The target is the damage-inducible protein DinB from Alicyclobacillus: MVKEVADQLALLTMIHATIDKMVEGLSDEEWTKKSGEGYNSVAAVIDHVLLVEEKFLSVYTGTISDVNTQTPFQSAPADLADIRSRWEASLGKAESTLSGLTESDLDAPAIKLGVGELNKRQLLAYMIAHTAHHRGQIPIIKKLNQGVK

The starting design is a 69-residue minibinder: SREELIEEAMAYARRLGLEGEIYEEVKRFFEELSGVSLETLRQIFRIMVDEIEAAVARGESPREAYFRV

Predicted starting complex, target first:
């Protein structure tokens, strides 16, 4: 495994571990509670992260997913058992997908996003930043849920 | 410096109209990733700012962009 990929996987692993601590011990009600307009539940945020990671990882396998990553925010109750199962498997899928990449693989074109065209190096950094961003929202949601009856 | 980056991120959150508990969690995010290089943290910040700004350009409010990107 090239150092750049190993470093990014280590960062993703650290981020996932902090999310695990944040959700440890939450009841099903705490996972799914929405505390007002514009706030998502913990389950919705994690499901969104899973879909985005899945979509971006699919670029590296050559089978680019067309999944709608906004679906978790659109009010349907989440299947918590499915979300938890997918979350537990997600790091292993990332590792197996990315571990064989070379430096030249990372220079190859990946995908066009709203910010422009990215190569595979840029997309990897983008995926990790996206997961980290949403990680930062989980403590906010938990605090708001504590103040709502 | 890490402190300068934290100040930039907190200033950006204020411009988005994010305050109180959100502001403190932005600070904690950068503090809790203490094992991550400053260069990597700057990259994370730039990427997310660019994504949020792209969503705002598409017509999302700054708050919606923050929560839904």

The site is mostly helical. Binder helices 2 and 3 lie along the target stretch from A125 to K143, which presents small side chains, histidines and the positive charges of R135 and K143. The loop between those helices rests on target L11 and M14, while the binder's C-terminal end reaches target Y39, H48, Q70 and F73. Every structure and every verdict on binding here comes from computation, not experiment.

## Candidate 1: A54→S and R63→F

Editing the binder with A54→S and R63→F is expected to hurt. In helix 3, A54 rests against target V115, a contact the more polar serine does not keep. In helix 4, F63 settles on target Y39, which the arginine only grazes, but binder F67 loses its own contact with that ring. Either edit could be responsible. The starting design remains the incumbent, the best design so far and the base for the next candidate.

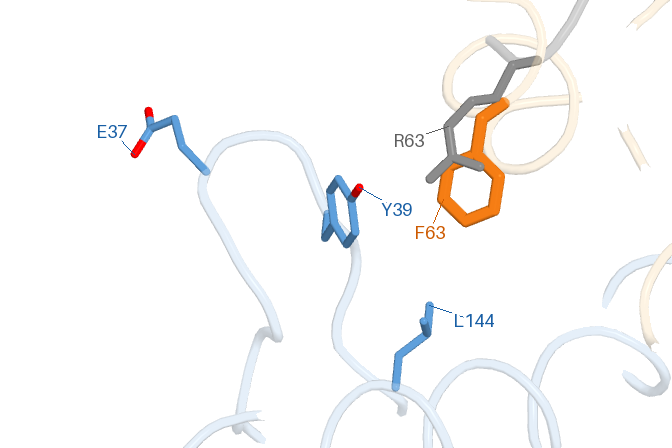
R63→F is shown near target E37, Y39 and L144, with the old side chain gray, the new one orange and target residues blue. The close-ups each come from a single predicted structure, whose polar contacts are dashed; only those that persist from model to model count as bonds in the text.

## Candidate 2: R68→H

R68→H is predicted to be neutral and is not kept. At this helix 4 position, both residues lie against target F73 and make a backbone hydrogen bond to target Q70. A bond made through the backbone can survive a change of side chain, which may explain the tolerance.

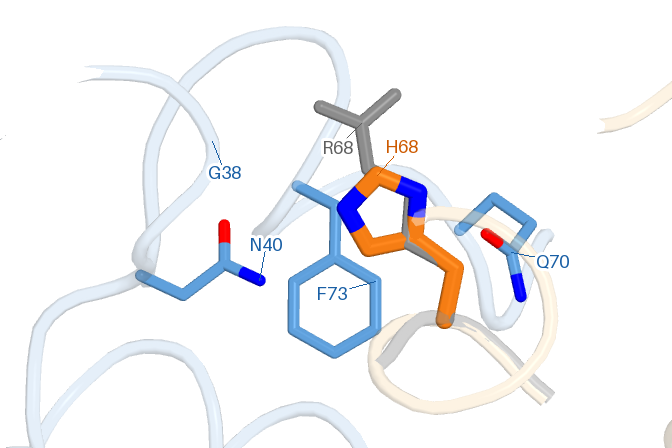
R68→H is shown with target G38, N40, Q70 and F73.

## Candidate 3: E25→I and M48→E

Together, E25→I and M48→E are predicted to destabilize the complex, so both are dropped. In helix 2, I25 touches target G136 and I140 but cannot keep the glutamate's salt bridge to target K143. In helix 3, M48 nestles against target A129, H130 and H133, whereas E48 only brushes H133. The binder also shifts on the target. Burying a charge in place of methionine is plausibly costly, though the two effects cannot be separated.

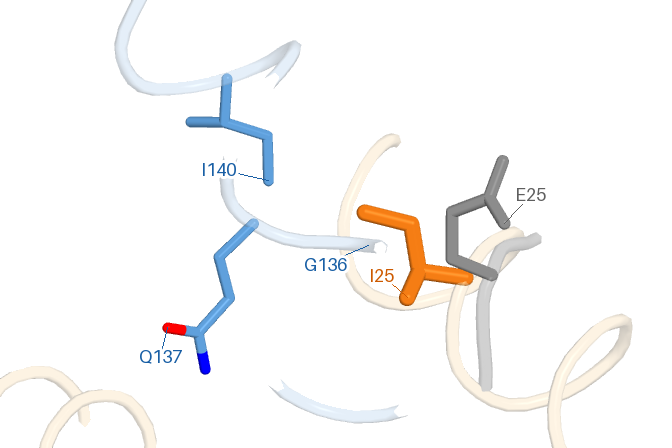
E25→I is shown near target G136, Q137 and I140, with the old binder laid onto the new pose.

## Candidate 4: L16→V, E21→V, M48→K and V69→H

The combination of L16→V, E21→V, M48→K and V69→H is predicted to be strongly deleterious and is discarded. The edited binder cannot be placed reliably, so only the old contacts offer clues. Binder L16 and E21 have little or no contact, while M48 and V69 both lean on target H133, and V69 makes backbone hydrogen bonds to target H48 and H130. Disturbing this histidine-rich patch is a reasonable but unproven explanation.

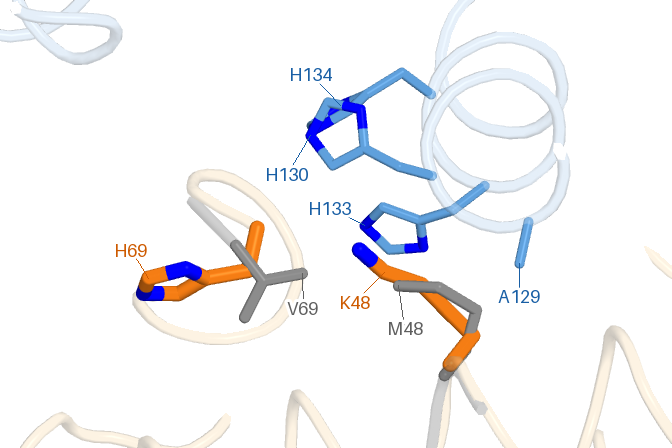
V69→H and M48→K are shown with target A129, H130, H133 and H134.

## Candidate 5: I44→M

I44→M is predicted to stabilize the complex and joins the incumbent. From helix 3, isoleucine reaches only target A129. Methionine keeps that contact and extends to target L11 and A132. Its longer, unbranched side chain appears to fill a nonpolar space between target helices.

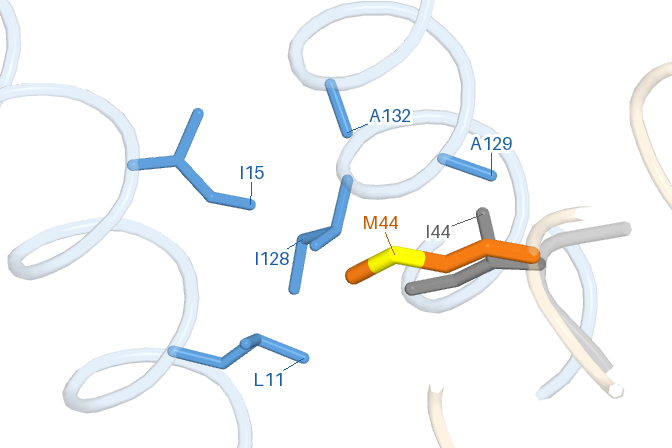
I44→M is shown among target L11, I15, I128, A129 and A132.

## Candidate 6: M44→V

M44→V is expected to hurt considerably, so methionine stays. Valine still touches target A129 but loses L11 and A132, and new contacts from binder E25 and F29 do not compensate. Like isoleucine, valine branches close to the backbone, and it is shorter still, which supports the idea that reach matters here.

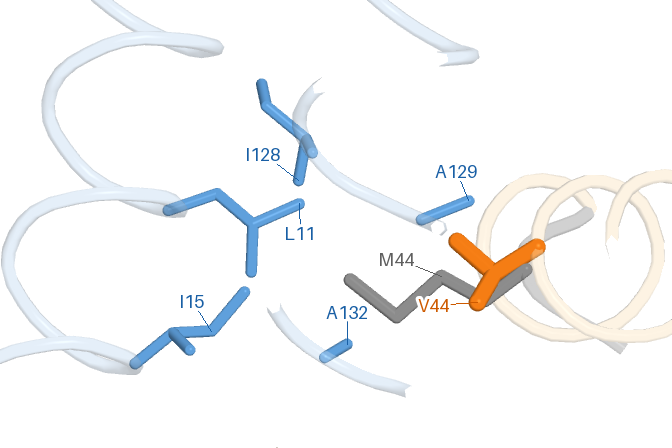
M44→V is shown among target L11, I15, I128, A129 and A132.

## Candidate 7: E25→D and R28→A

The helix 2 edits E25→D and R28→A are predicted to be deleterious and are not adopted. In the incumbent, E25 lies against target I140. D25 instead touches target P139 and forms a salt bridge with K143, while A28 removes a positive charge near that lysine. The charges look better matched, but the I140 contact goes and binder M44 loses target L11. Lost packing may outweigh the electrostatic gain.

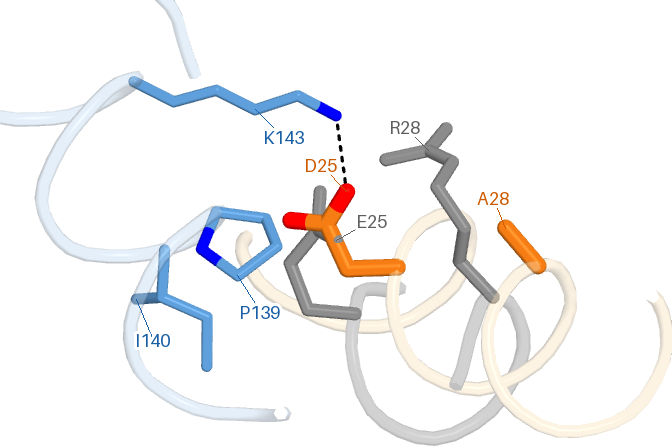
E25→D and R28→A are shown with target P139, I140 and K143.

## Candidate 8: Y66→S

In helix 4, Y66→S is predicted to destabilize the complex, and the incumbent stands. Serine preserves the backbone hydrogen bonds to target H133 and Q137 but lacks the ring that lies against both. Contacts also rearrange around binder E21, which loses a hydrogen bond to target Y39. The likeliest reading is that the ring contributes something the backbone bonds alone cannot.

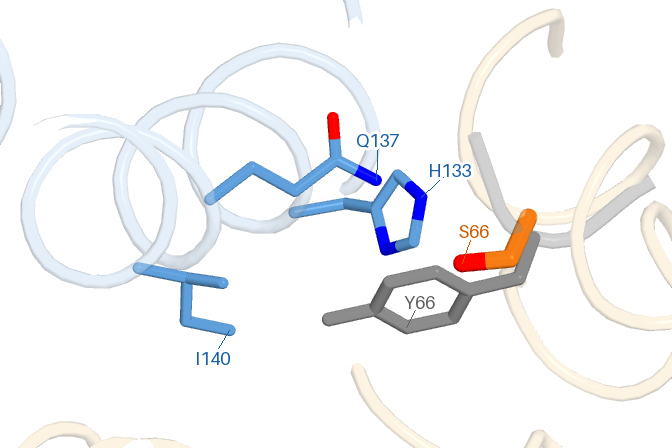
Y66→S is shown beside target H133, Q137 and I140.

## Candidate 9: Y66→H

Y66→H is predicted to be neutral, so tyrosine is retained. Histidine keeps the packing and backbone hydrogen bond with target H133 but gives up Q137, which binder E25 now touches. Set beside the serine result, this suggests that a ring against target H133 matters more than tyrosine specifically.

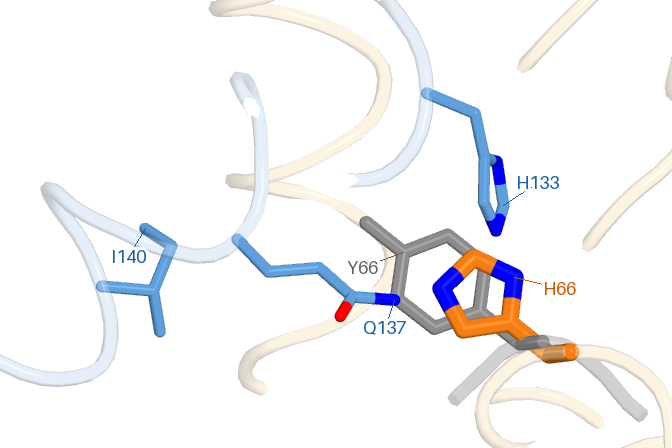
Y66→H is shown beside target H133, Q137 and I140.

## Candidate 10: E25→K

E25→K is predicted to destabilize the complex severely and is rejected. Where glutamate rests on target I140, lysine spreads across P139, I140 and K143, bringing its positive charge close to that of K143. Repulsion probably dominates, a reminder that broader contact need not mean a better interface.

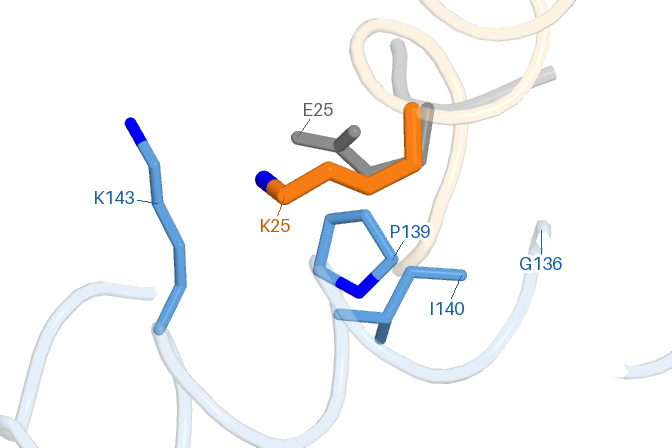
E25→K is shown with target G136, P139, I140 and K143.

## Candidate 11: Y66→S and R68→N

Pairing Y66→S with R68→N is expected to hurt, and neither is kept. N68 retains the arginine's contacts and adds a hydrogen bond to target N40. However, S66 again forfeits the ring's packing on target H133 and Q137, and binder V69 no longer leans on H133. Since the serine edit is unfavorable alone, the added bond seems insufficient to rescue it.

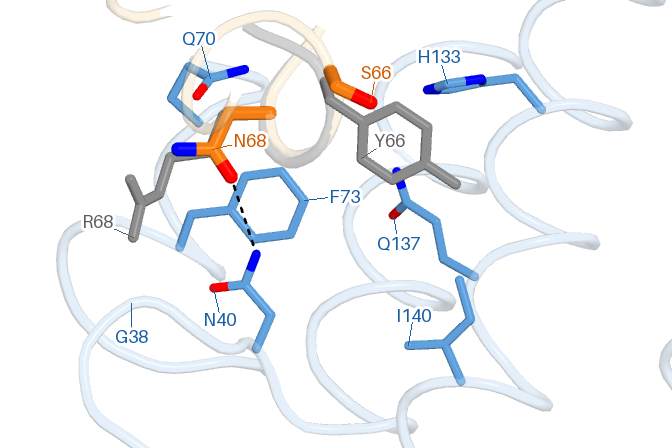
R68→N and Y66→S are shown with target N40, Q70, F73, H133 and Q137.

## Candidate 12: I22→L and L33→F

The helix 2 edits I22→L and L33→F are predicted to be strongly beneficial, and both enter the incumbent. Binder position 22 only skims target I140 with either side chain. L33 hardly reaches target R135, whereas F33 fits against L11, M14, I15, T18 and R135, although binder F29 loses target A132. The ring's coverage of this largely nonpolar patch is the likely explanation, but neither edit is tested alone.

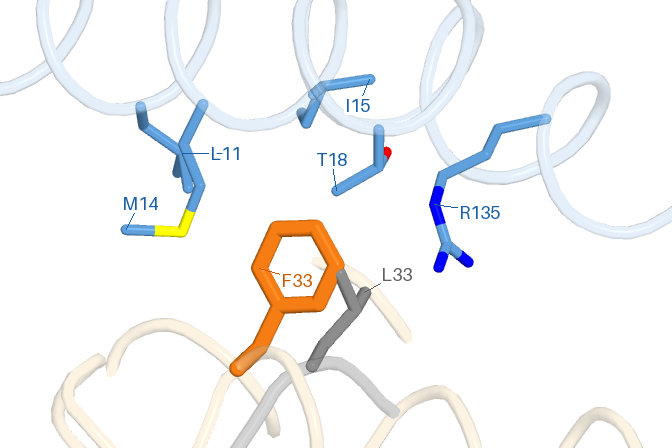
L33→F is shown with target L11, M14, I15, T18 and R135.

## Candidate 13: E32→D

E32→D is predicted to be neutral, leaving the incumbent unchanged. From helix 2, either acid forms a salt bridge with target R135, so the shorter side chain apparently reaches far enough.

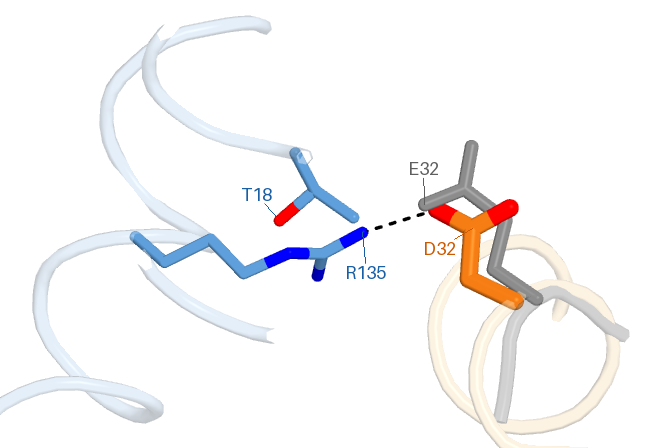
E32→D is shown next to target T18 and R135.

## Candidate 14: A9→M, E24→D, E32→D and E60→V

Taken together, A9→M, E24→D, E32→D and E60→V are expected to help, and all are carried forward. Binder positions 9, in helix 1, and 60, in a loop, have no lasting target contact before or after. D24 and D32 preserve salt bridges to target K143 and R135, respectively. D32 also gains target T18, while binder F33 loses target L11 and T18, and binder V69 loses target H133. These contacts do not clearly explain the gain, and E32→D alone makes no evident difference.

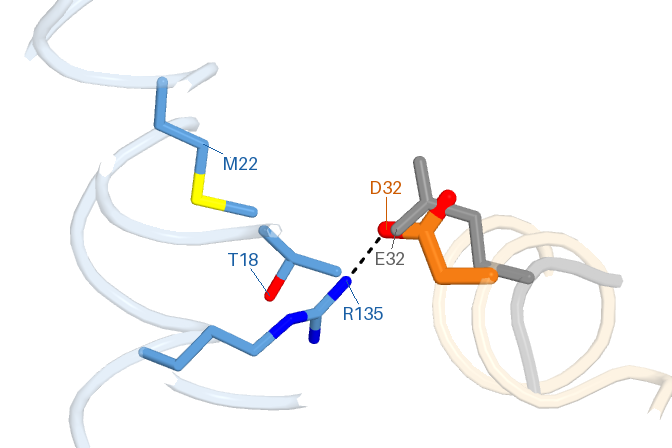
E32→D is shown next to target T18, M22 and R135.

## Candidate 15: E21→I, E25→D, D32→A and M44→F

The set E21→I, E25→D, D32→A and M44→F is predicted to be highly deleterious, so the incumbent holds. I21 loses the hydrogen bond to target Y39, and neither D25 nor A32 keeps its predecessor's salt bridge to target R135. F44 contacts target I128, A129 and A132 but misses L11, which methionine reaches. The lost polar contacts, the rigid ring or both could be to blame.

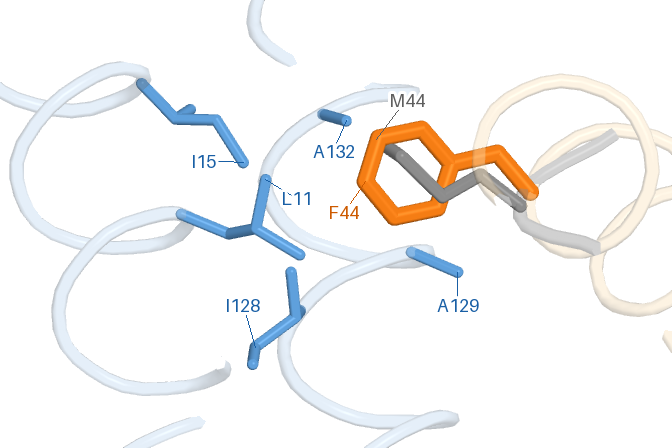
M44→F is shown among target L11, I15, I128, A129 and A132.

## Candidate 16: T40→L, E51→M, R58→Q and R68→N

Combining T40→L, E51→M, R58→Q and R68→N is predicted to be neutral, and none is adopted. In helix 3, positions 40 and 58 stay at the fringe of the interface. M51 lies against target Y126, H130 and H133, where glutamate makes little contact, and N68 again bonds to target N40. Meanwhile, binder M44 and M48 both lose target A129, and M48 also loses H130. The gains and losses may simply cancel.

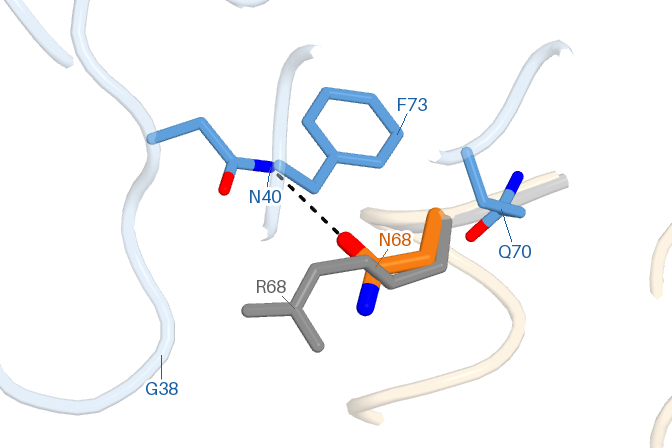
R68→N is shown with target G38, N40, Q70 and F73.

## What this target wants

The best design overall is candidate 14: SREELIEEMMAYARRLGLEGELYDEVKRFFEDFSGVSLETLRQMFRIMVDEIEAAVARGVSPREAYFRV

It carries A9→M, I22→L, E24→D, E32→D, L33→F, I44→M and E60→V. Its interface is modelled with confidence, and the edits together are predicted to stabilize the complex greatly relative to the start.

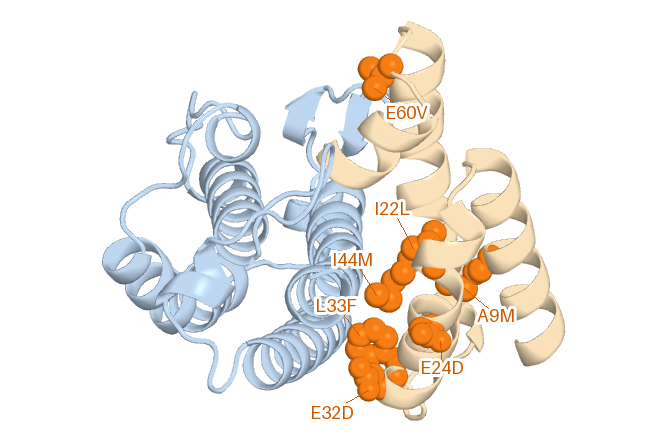
The final complex is shown with the target pale blue, the binder pale orange and side chains that differ from the start as orange spheres.

The predictions favor a hydrophobic center with enough reach to meet the target helices. Methionine at binder position 44, spanning target L11 and A129, has the most direct support. Phenylalanine at 33, introduced alongside L22, covers target M14 and I15. Binder V36, I47, M48 and A54 complete the nonpolar face.

Along helix 2, the predictions favor acids: binder D24 facing target K143, and E25 and either acid at 32 facing target R135, with binder E21 bonding to target Y39. At the C-terminal end, they favor a ring at binder position 66, either tyrosine or histidine, against target H133. Binder positions 66, 68 and 69 supply backbone hydrogen bonds, and 68 tolerates a different side chain.

The clearest things to avoid in the binder are lysine at 25, a short branched residue at 44 and loss of the ring at 66. A charge at 48 and replacements for glutamate at 25 other than lysine also look unfavorable, though they appear only in combined edits. A new salt bridge or hydrogen bond is not expected to help reliably when existing packing is lost along with it.